Biochemist: The target is cystatin-B from Cyprinoidei: MPGGFTSVRPVTPEVTNICLKVKSDIEEKAGTNFEVYTPLSFASQVVQGTNYRVKVNVGGDACVHAMIFEALPVYGGKLTVTRVQYPKSLCDPLIRF

The starting antibody Fv, numbered sequentially along its heavy (HC) and light (LC) chains, is: VH: QVQLVQSGAEVKKPGSSVKVSCKASGGSVSDFVVSWVRQAPGQGLEWMGWILFIVDTTNYAQKFQGRVIITADESSNTAYMELNSLKSEDTAVYYCAKVGVDYSESSRSDAIEWLDIWGQGTMVTVSS VL: DIVLTQTPLSLPVSLGDQASISCRSSQSLVLSNGNNSLHWYLQKPGQSPKLLIYKASNRASGVPDRFSGSGSGTDFTLKISRVEAEDLGVYFCSQWLISTPVTFGAGTKLELK

Backbone model:
Amino acid sequence: MPGGFTSVRPVTPEVTNICLKVKSDIEEKAGTNFEVYTPLSFASQVVQGTNYRVKVNVGGDACVHAMIFEALPVYGGKLTVTRVQYPKSLCDPLIRF
Amino acid sequence: QVQLVQSGAEVKKPGSSVKVSCKASGGSVSDFVVSWVRQAPGQGLEWMGWILFIVDTTNYAQKFQGRVIITADESSNTAYMELNSLKSEDTAVYYCAKVGVDYSESSRSDAIEWLDIWGQGTMVTVSS
Amino acid sequence: DIVLTQTPLSLPVSLGDQASISCRSSQSLVLSNGNNSLHWYLQKPGQSPKLLIYKASNRASGVPDRFSGSGSGTDFTLKISRVEAEDLGVYFCSQWLISTPVTFGAGTKLELK
């Protein structure tokens, strides 16, 4: 399914795990450490891997939006945080960066 | 709906270098593989290499190893192919292409790739 | 490297003819899921190549149904049921198995008699 991003939907266990694995990378780009870190929703895009656009609650109404790339095994299978928007609010739509 | 627009034709002397640009629109150059292919006048297609910028990975055909450098710049959304130590045999049209891919989650190692969207080509002429 | 052999190299036709182009691979291109990593491109005169068929038999967007691809493993065929003037040009098959270099057939020039 090459092409654009899917519609936004609630996180799955798999996407939640991806968000947890890259937490420190997201914190580095956001410039702060998060005591609360609850992935909420995502959209995804198939390329030479999968691009995930994720919304993570970081306490109260505060969120971070992040772009996470999971490479295909042939390209190493690595998770890379490519973009972070912080601060965002819970109601801010998860849209293209 | 990715589109690729390449830089204009170039005339070069033997021993010099050329750097061809490939600007993407409708998608980020960092998110897909960009491949480079050339075609000498009246001849077939010859693969040169590719880049997947987001994971800083390149692969070059053995023939071009040591002479070709493929890069990308996310801020300008542009891929580049630089060919050094030019010879008259390097006279060709150079194409960039977005690589299409198909895979399933259960068979990610069996991904299939093709040259999905091609740039318009850049003629490079190497002559004394 | 995987060698792709196209036959014929030149195919003179009249408009309205059926045309058939063969591509033979030096190695099997079928994957465990049954898909084949064999693609067809058309290069019209003065233009860049364009994707015609991917995964042996899937038409790219906007490609008329008079084009069909078939075959599996090592032997592949592209057919044009009724050649039109816009179909003239050079047809290339190509393969891209993971971990191997991309290779192309030498091309088949479809031209008027």
């Amino acid at each position: 399914m090459p092409g654009g991003f899917t519609s936004v939907r609630p996180v799955t266990p798999e996407v939640t795990n991806i968000c947890l694995k890259v937490k420190s990378d997201i914190e580095e780009k956001a410039g702060t450490n998060f005591e609360v870190y609850t992935p909420l929703s995502f959209a995804s895009q198939v390329v030479q891997g999968t691009n995930y656009r994720v919304k993570v609650n970081v306490g109260g109404d505060a969120c971070v939006h992040a772009m996470i790339f999971e490479a295909l095994p042939v390209y190493g299978g690595k998770l890379t945080v490519t973009r972070v928007q912080y601060p965002k609010s819970l109601c801010d739509p998860l849209i293209r960066f | 709906q990715v589109q690729l627009v390449q830089s204009g034709a170039e005339v070069k002397k033997p021993g010099s270098s050329v750097k061809v640009s490939c600007k993407a629109s409708g998608g980020s150059v960092s998110d897909f593989v960009v491949s480079w292919v050339r075609q000498a006048p009246g001849q077939g297609l010859e693969w040169m290499g590719w880049i997947l910028f987001i994971v800083d990975t390149t692969n070059y055909a053995q023939k071009f190893q040591g002479r070709v450098i493929i890069t990308a710049d996310e801020s300008s959304n542009t891929a580049y192919m630089e060919l050094n130590s030019l010879k008259s045999e390097d006279t060709a049209v150079y194409y960039c292409a977005k690589v299409g891919v198909d895979y399933s989650e259960s068979s990610r190692s069996d991904a299939i790739e093709w040259l999905d969207i091609w740039g318009q080509g850049t003629m490079v002429t190497v002559s004394s | 490297d995987i060698v792709l052999t196209q036959t014929p190299l030149s195919l003179p036709v009249s408009l309205g003819d059926q045309a058939s182009i063969s591509c033979r691979s030096s190695q099997s291109l079928v994957l465990s899921n049954g898909n084949n990593s064999l693609h067809w491109y058309l290069q019209k005169p003065g233009q860049s190549p364009k994707l015609l068929i991917y995964k042996a038999s899937n038409r790219a967007s906007g490609v008329p149904d008079r084009f069909s691809g078939s075959g599996s493993g090592t032997d592949f065929t592209l057919k044009i049921s009724r050649v039109e003037a816009e179909d003239l040009g050079v047809y290339f098959c190509s393969q891209w198995l993971i971990s191997t270099p991309v290779t192309f057939g030498a091309g088949t020039k479809l031209e008027l008699k």

Structural biologist: All structures and binding effects here are computed predictions, not measurements.

Biochemist: What happens with HC Tyr103 to Leu and Glu113 to Leu?

Structural biologist: Predicted affinity decreases. Neither the starting design nor this CDR-H3 mutant docks convincingly, so contacts cannot explain the difference. The starting design remains the incumbent.

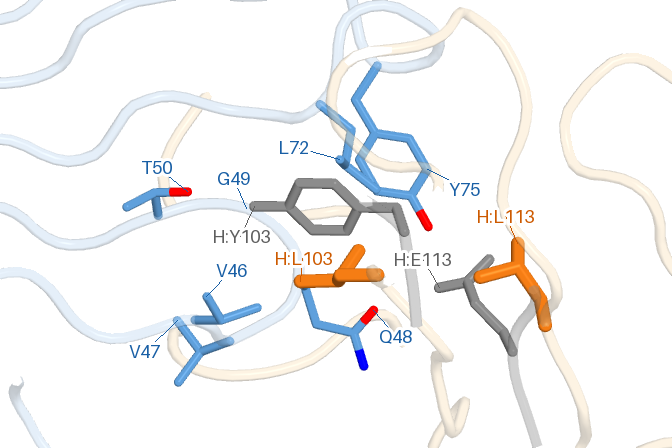
HC Tyr103 to Leu and Glu113 to Leu near target Val46, Val47 and Leu72, with old side chains gray, new ones orange and target residues blue. The close-ups each come from a single predicted structure, whose polar contacts are dashed; a bond that most other predictions lack is treated as absent in the text.

Biochemist: And HC Val101 to Arg with Glu113 to Ile?

Structural biologist: The pair is predicted to be advantageous, and both carry forward. A defined binding mode emerges: HC Arg101 hydrogen-bonds to the target's Val47 backbone and lies against its Gln48 and Leu72, while HC Ile113 meets target Val74 and Tyr75. Arginine's reach and isoleucine's hydrophobicity both plausibly suit these loops, but their contributions cannot be separated.

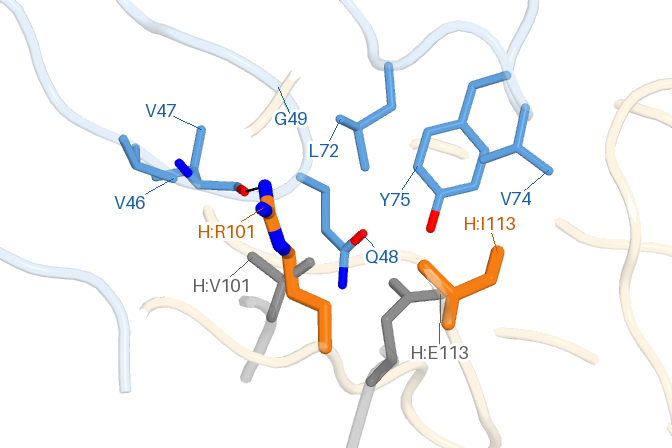
HC Val101 to Arg and Glu113 to Ile, with target Val47, Gln48, Leu72, Val74 and Tyr75.

Biochemist: How about HC Val55 to Leu and Val99 to Gly?

Structural biologist: That mutant is much less likely to bind, by the model. In the incumbent, HC Val55 in CDR-H2 rests on target Phe69 and Thr80, and the HC Val99 backbone hydrogen-bonds to target Gln48. The mutant has no reliable placement. Glycine could still form that bond, but may loosen CDR-H3.

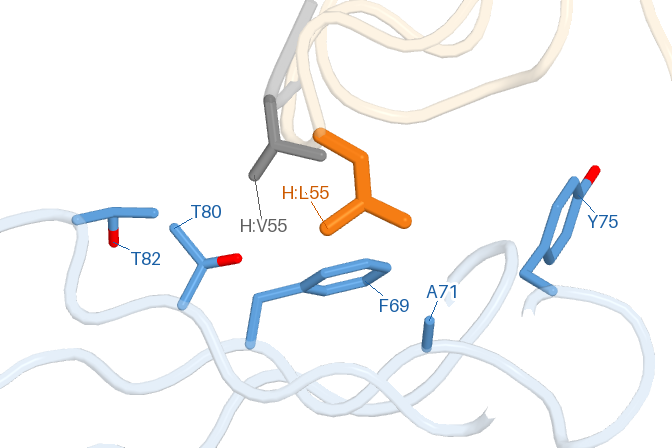
HC Val55 to Leu beside target Phe69 and Thr80.

Biochemist: What do HC Ser106 to Thr and Arg108 to Lys do?

Structural biologist: Predicted affinity increases greatly, making this the incumbent. HC Lys108 keeps arginine's salt bridges to target Glu14 and Glu70 and adds packing against Glu70 and Pro73. Its slimmer tip may fit this acidic site better. Neither residue at HC 106 touches the target consistently, though an indirect contribution is possible.

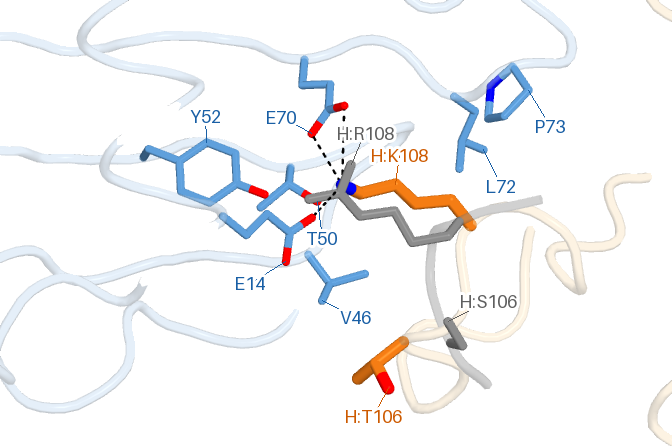
HC Arg108 to Lys and Ser106 to Thr, with target Glu14, Glu70 and Pro73.

Biochemist: What about HC Gly100 to Ser with LC Ile98 to Leu?

Structural biologist: They are predicted to destabilize the complex, so the incumbent stays. HC Ser100 only grazes target Gln48, as glycine does. LC Leu98 in CDR-L3 sits more firmly on target Val74, and HC Leu52 gains contact with target Tyr75. These added contacts leave the decline unexplained.

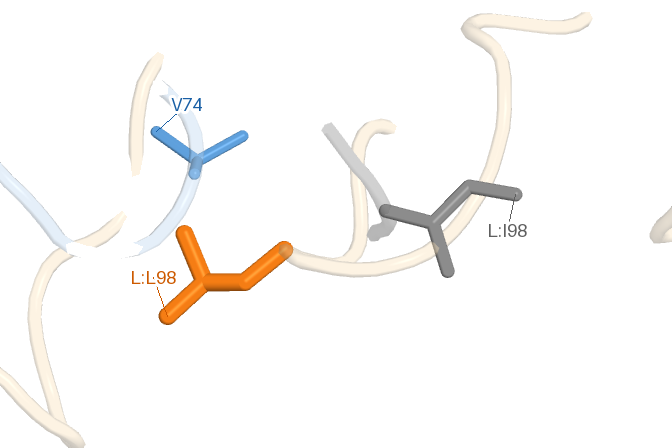
LC Ile98 to Leu beside target Val74.

Biochemist: Take HC Phe53 to Leu, Ile54 to Leu and Val99 to Tyr, plus LC Ile98 to Gly.

Structural biologist: Together they are predicted to stabilize the complex, and all carry forward. HC Leu54 extends isoleucine's contact with target Phe69 to Thr80 and Thr82. HC Tyr99 keeps the backbone bond to target Gln48 and adds packing on Tyr75. HC 53 and LC 98 contribute little contact before or after.

Elsewhere, HC Leu52 reaches target Tyr75, HC Val55 meets target Lys78, and HC Thr57 hydrogen-bonds to that lysine. Packing fades between HC Ile113 and target Val74 and Tyr75, and between HC Lys108 and target Glu70. Broader CDR-H2 coverage may outweigh those losses, but no single substitution earns the credit.

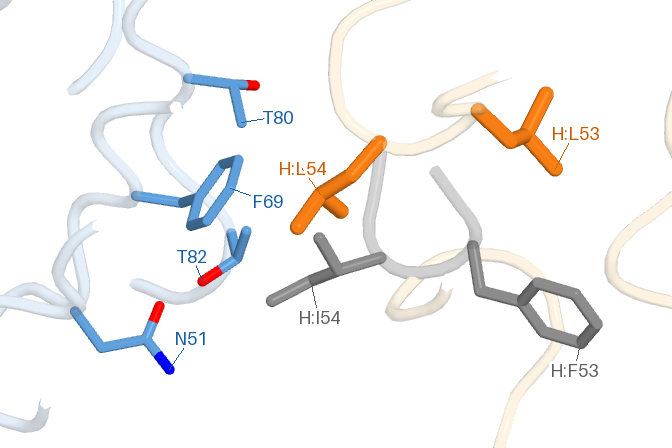
HC Ile54 to Leu and Phe53 to Leu, with target Phe69, Thr80 and Thr82.

Biochemist: Suppose we have HC Tyr99 to Val, Arg101 to Val, Thr106 to Trp and Lys108 to Val?

Structural biologist: Predicted affinity decreases sharply from the incumbent's, and no clear docking survives. Valines cannot reproduce HC Arg101's side-chain hydrogen bonding or HC Lys108's salt bridges, which probably matters. The ring at HC 99 also goes, while tryptophan adds bulk where threonine only brushes target Val46.

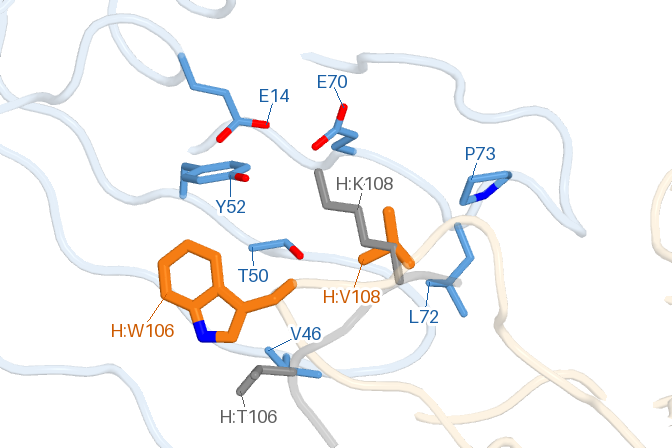
HC Lys108 to Val and Thr106 to Trp, with target Glu14, Val46 and Glu70.

Biochemist: And HC Leu54 to Tyr, Asp56 to Gly, Tyr99 to Arg and Tyr103 to Arg?

Structural biologist: These are predicted to be very damaging, leaving the binding mode uncertain. In the incumbent, HC Tyr103 covers target Met1, Pro2, Val46 and Val47, a nonpolar patch that probably suits arginine poorly. HC 99 likewise loses its ring, and tyrosine may crowd HC Leu54's site. HC Asp56 only skims target Lys78.

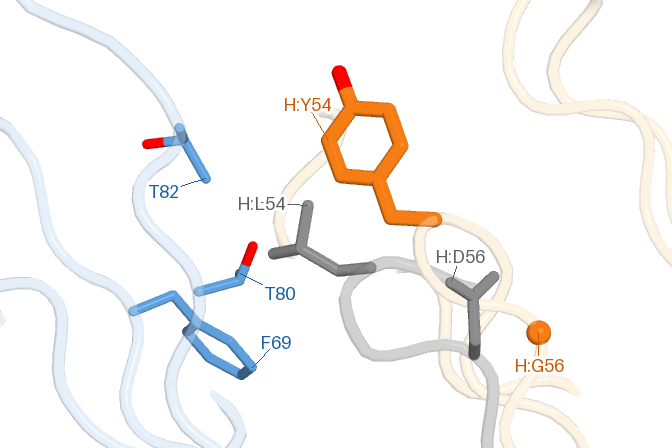
HC Leu54 to Tyr and Asp56 to Gly, overlaid on the earlier pose with target Phe69, Thr80 and Thr82.

Biochemist: How do HC Arg101 to His and Lys108 to Gly fare?

Structural biologist: By the model, binding becomes far less likely than for the incumbent, with no dependable pose. Histidine may be too short to reach the target's Val47 backbone, and glycine offers nothing to its Glu14 and Glu70.

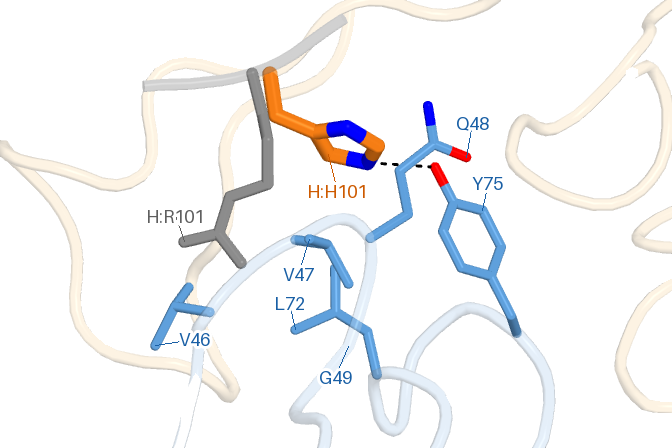
HC Arg101 to His, with target Val47, Gln48 and Leu72.

Biochemist: What of HC Trp50 to Arg, Leu54 to Asn, Thr57 to Val and Lys108 to Tyr?

Structural biologist: They are predicted to destabilize the complex severely, and its geometry becomes unclear. Each changes the chemistry of an incumbent contact: polar groups replace HC Trp50 on target Tyr75 and HC Leu54 on target Phe69, valine lacks the hydroxyl for target Lys78, and tyrosine lacks the charge for the glutamates. Any could contribute.

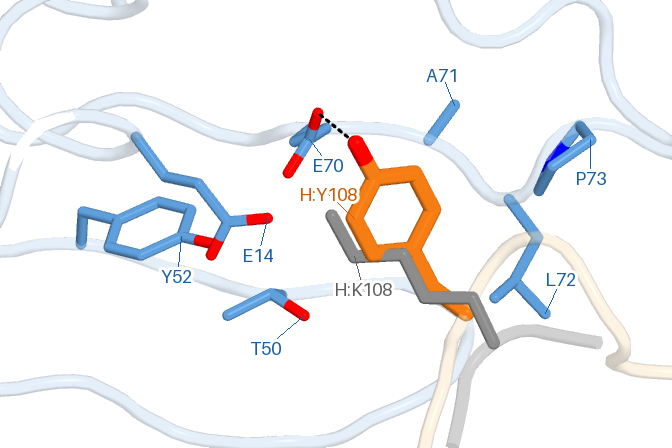
HC Lys108 to Tyr, with target Glu14, Glu70 and Pro73.

Biochemist: And HC Leu52 to Phe with Arg101 to Lys?

Structural biologist: Predicted affinity decreases steeply, and the model cannot place this mutant reliably. Lysine keeps the charge but lacks arginine's flat, hydrogen-bonding guanidinium, which may matter at the target's Val47 backbone. Phenylalanine also enlarges HC Leu52, which touches target Phe69 and Tyr75 in the incumbent.

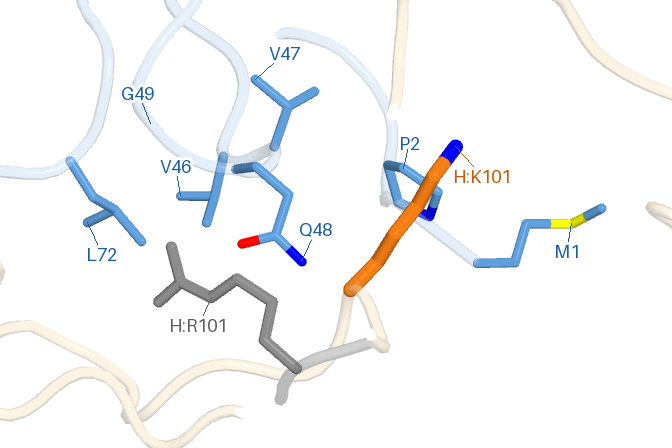
HC Arg101 to Lys, overlaid on the earlier pose with target Val47, Gln48 and Leu72.

Biochemist: What happens with HC Lys108 to Gly and Ile113 to Leu?

Structural biologist: The pair is predicted to be highly damaging. The mutant still docks, but the salt bridges vanish and HC Gly108 only brushes target Leu72 and Pro73. HC Thr57 loses its bond to target Lys78, and HC Val55 leaves target Thr80. New packing, of HC Leu113 on target Tyr75 and HC Thr106 on target Val46, apparently cannot replace the charge pairing.

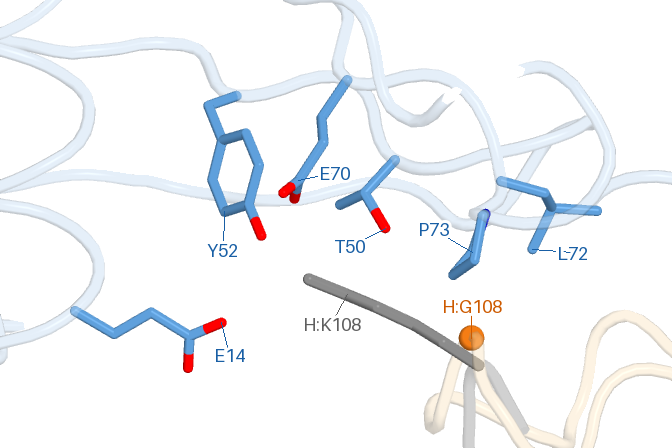
HC Lys108 to Gly, with target Glu14, Glu70, Leu72 and Pro73.

Biochemist: Consider HC Val33 to Ala, Tyr103 to Arg, Glu105 to Pro and Lys108 to Arg.

Structural biologist: This mutant is far less likely to bind than the incumbent, by the model, and lacks a convincing pose. Alanine trims CDR-H1 where it meets target Gln48 and Tyr75, HC Arg103 again replaces a ring on a nonpolar patch, and proline may distort CDR-H3. HC Arg108 forms the salt bridges in an earlier design, so it seems an unlikely sole cause.

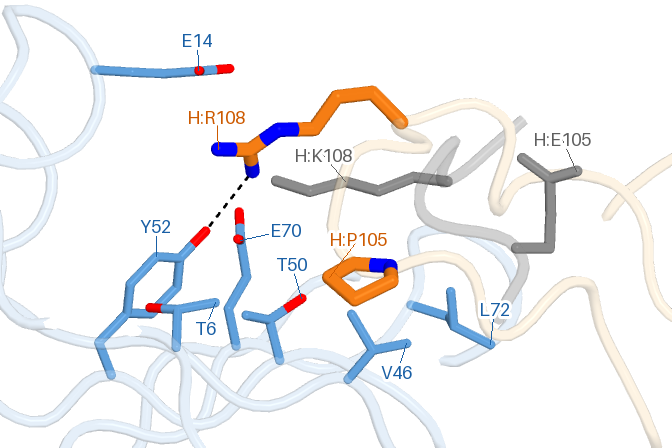
HC Lys108 to Arg and Glu105 to Pro, with target Glu14, Val46 and Glu70.

Biochemist: What about HC Leu52 to Ala, Leu54 to Ala, Tyr103 to Gly and Ile113 to Thr?

Structural biologist: A large decrease in affinity is predicted, with no trustworthy docking. Every side chain shrinks, presumably stripping the incumbent's hydrophobic cover from both target Phe69 and the target's N-terminal patch. HC Ile113 has only glancing contacts to lose.

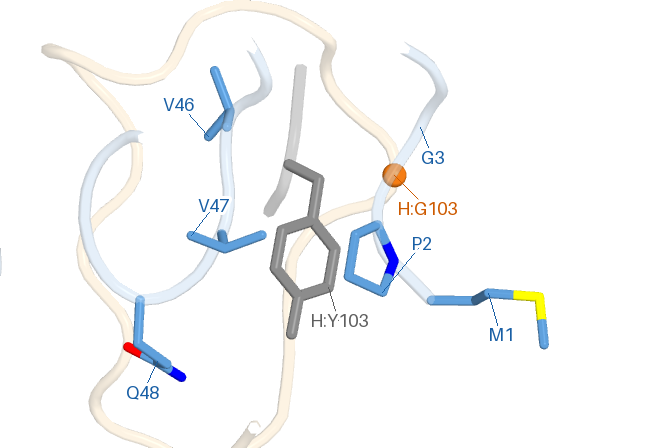
HC Tyr103 to Gly, overlaid on the earlier pose with target Met1, Pro2, Val46 and Val47.

Biochemist: And HC Leu52 to Phe, Val55 to Leu, Tyr99 to Ile and Thr106 to Lys?

Structural biologist: They are predicted to be damaging, so the incumbent stands. HC Phe52 adds target Gln48, and HC Lys108 and Ile113 regain some packing, while HC 106 stays peripheral. However, HC Leu55 loses target Lys78 and Thr80, HC Ile99 loses target Tyr75, HC Thr57's hydrogen bond breaks, and LC Trp96 leaves target Val74 and Tyr75. Since docking survives with HC Phe52, HC Lys101 looks the likelier problem in their earlier pairing.

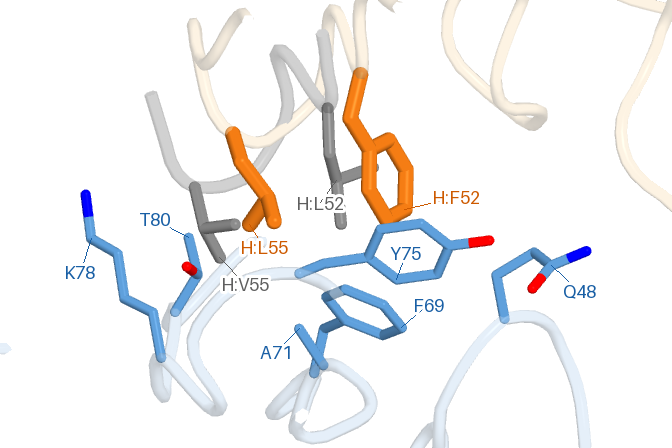
HC Val55 to Leu and Leu52 to Phe, with target Phe69, Tyr75, Lys78 and Thr80.

Biochemist: How about HC Leu54 to Ser and Tyr103 to Leu?

Structural biologist: Predicted affinity decreases substantially. HC Ser54 scarcely reaches target Phe69 and Thr80 and loses Thr82. HC Leu103 keeps target Pro2 and Val46 and adds Gly3, but gives up Met1 and Val47. Both smaller residues probably bury less surface, and HC Val55's new contact with target Ala71 does not compensate. The incumbent stays.

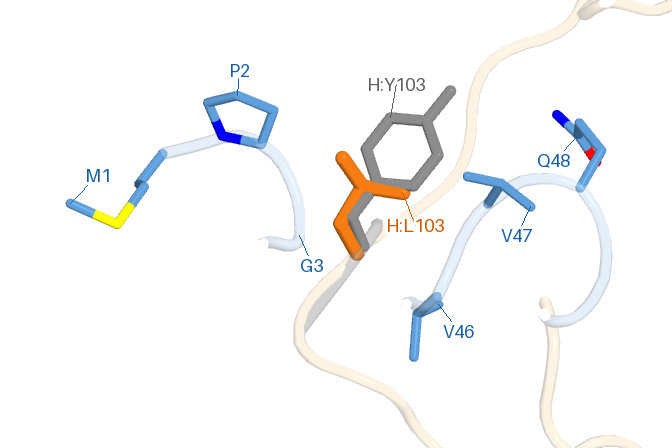
HC Tyr103 to Leu, with target Met1, Pro2, Gly3, Val46 and Val47.

Biochemist: Which design is best overall?

Structural biologist: The incumbent, with HC Leu53, Leu54, Tyr99, Arg101, Thr106, Lys108 and Ile113, plus LC Gly98. It docks with confidence and is predicted to bind far better than the start: VH: QVQLVQSGAEVKKPGSSVKVSCKASGGSVSDFVVSWVRQAPGQGLEWMGWILLLVDTTNYAQKFQGRVIITADESSNTAYMELNSLKSEDTAVYYCAKYGRDYSETSKSDAIIWLDIWGQGTMVTVSS VL: DIVLTQTPLSLPVSLGDQASISCRSSQSLVLSNGNNSLHWYLQKPGQSPKLLIYKASNRASGVPDRFSGSGSGTDFTLKISRVEAEDLGVYFCSQWLGSTPVTFGAGTKLELK

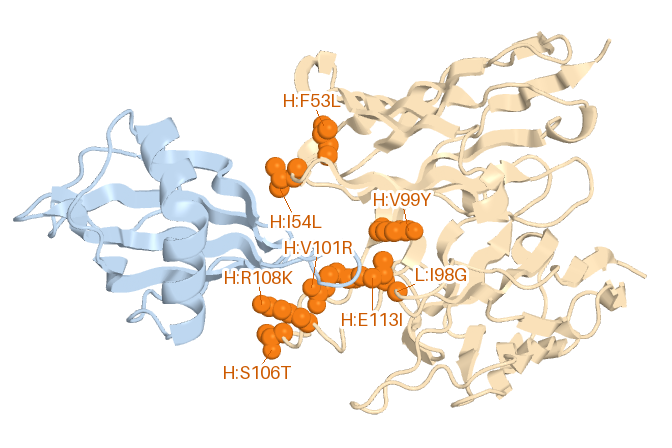
The final complex, target pale blue and binder pale orange, with side chains that differ from the start as orange spheres.

Biochemist: So what does this target want from a binder?

Structural biologist: The predictions favor a positive charge at HC 108, preferably lysine, for target Glu14 and Glu70, and arginine at HC 101 for the target's Val47 backbone. They favor tyrosine at HC 103 over the target's Met1, Pro2, Val46 and Val47. Aliphatic HC Leu52, Leu54 and Val55 cover the target strands around Phe69, with HC Thr57 hydrogen-bonding to target Lys78. Target Tyr75 draws hydrophobic and aromatic partners: HC Val33, Trp50, Leu52 and Tyr99, and LC Trp96.

They argue against removing the charge at HC 108, replacing HC Arg101 even with lysine, enlarging HC Val55, or putting small or charged residues on the nonpolar patches. Because the substitutions come in groups, each single-position preference remains an inference.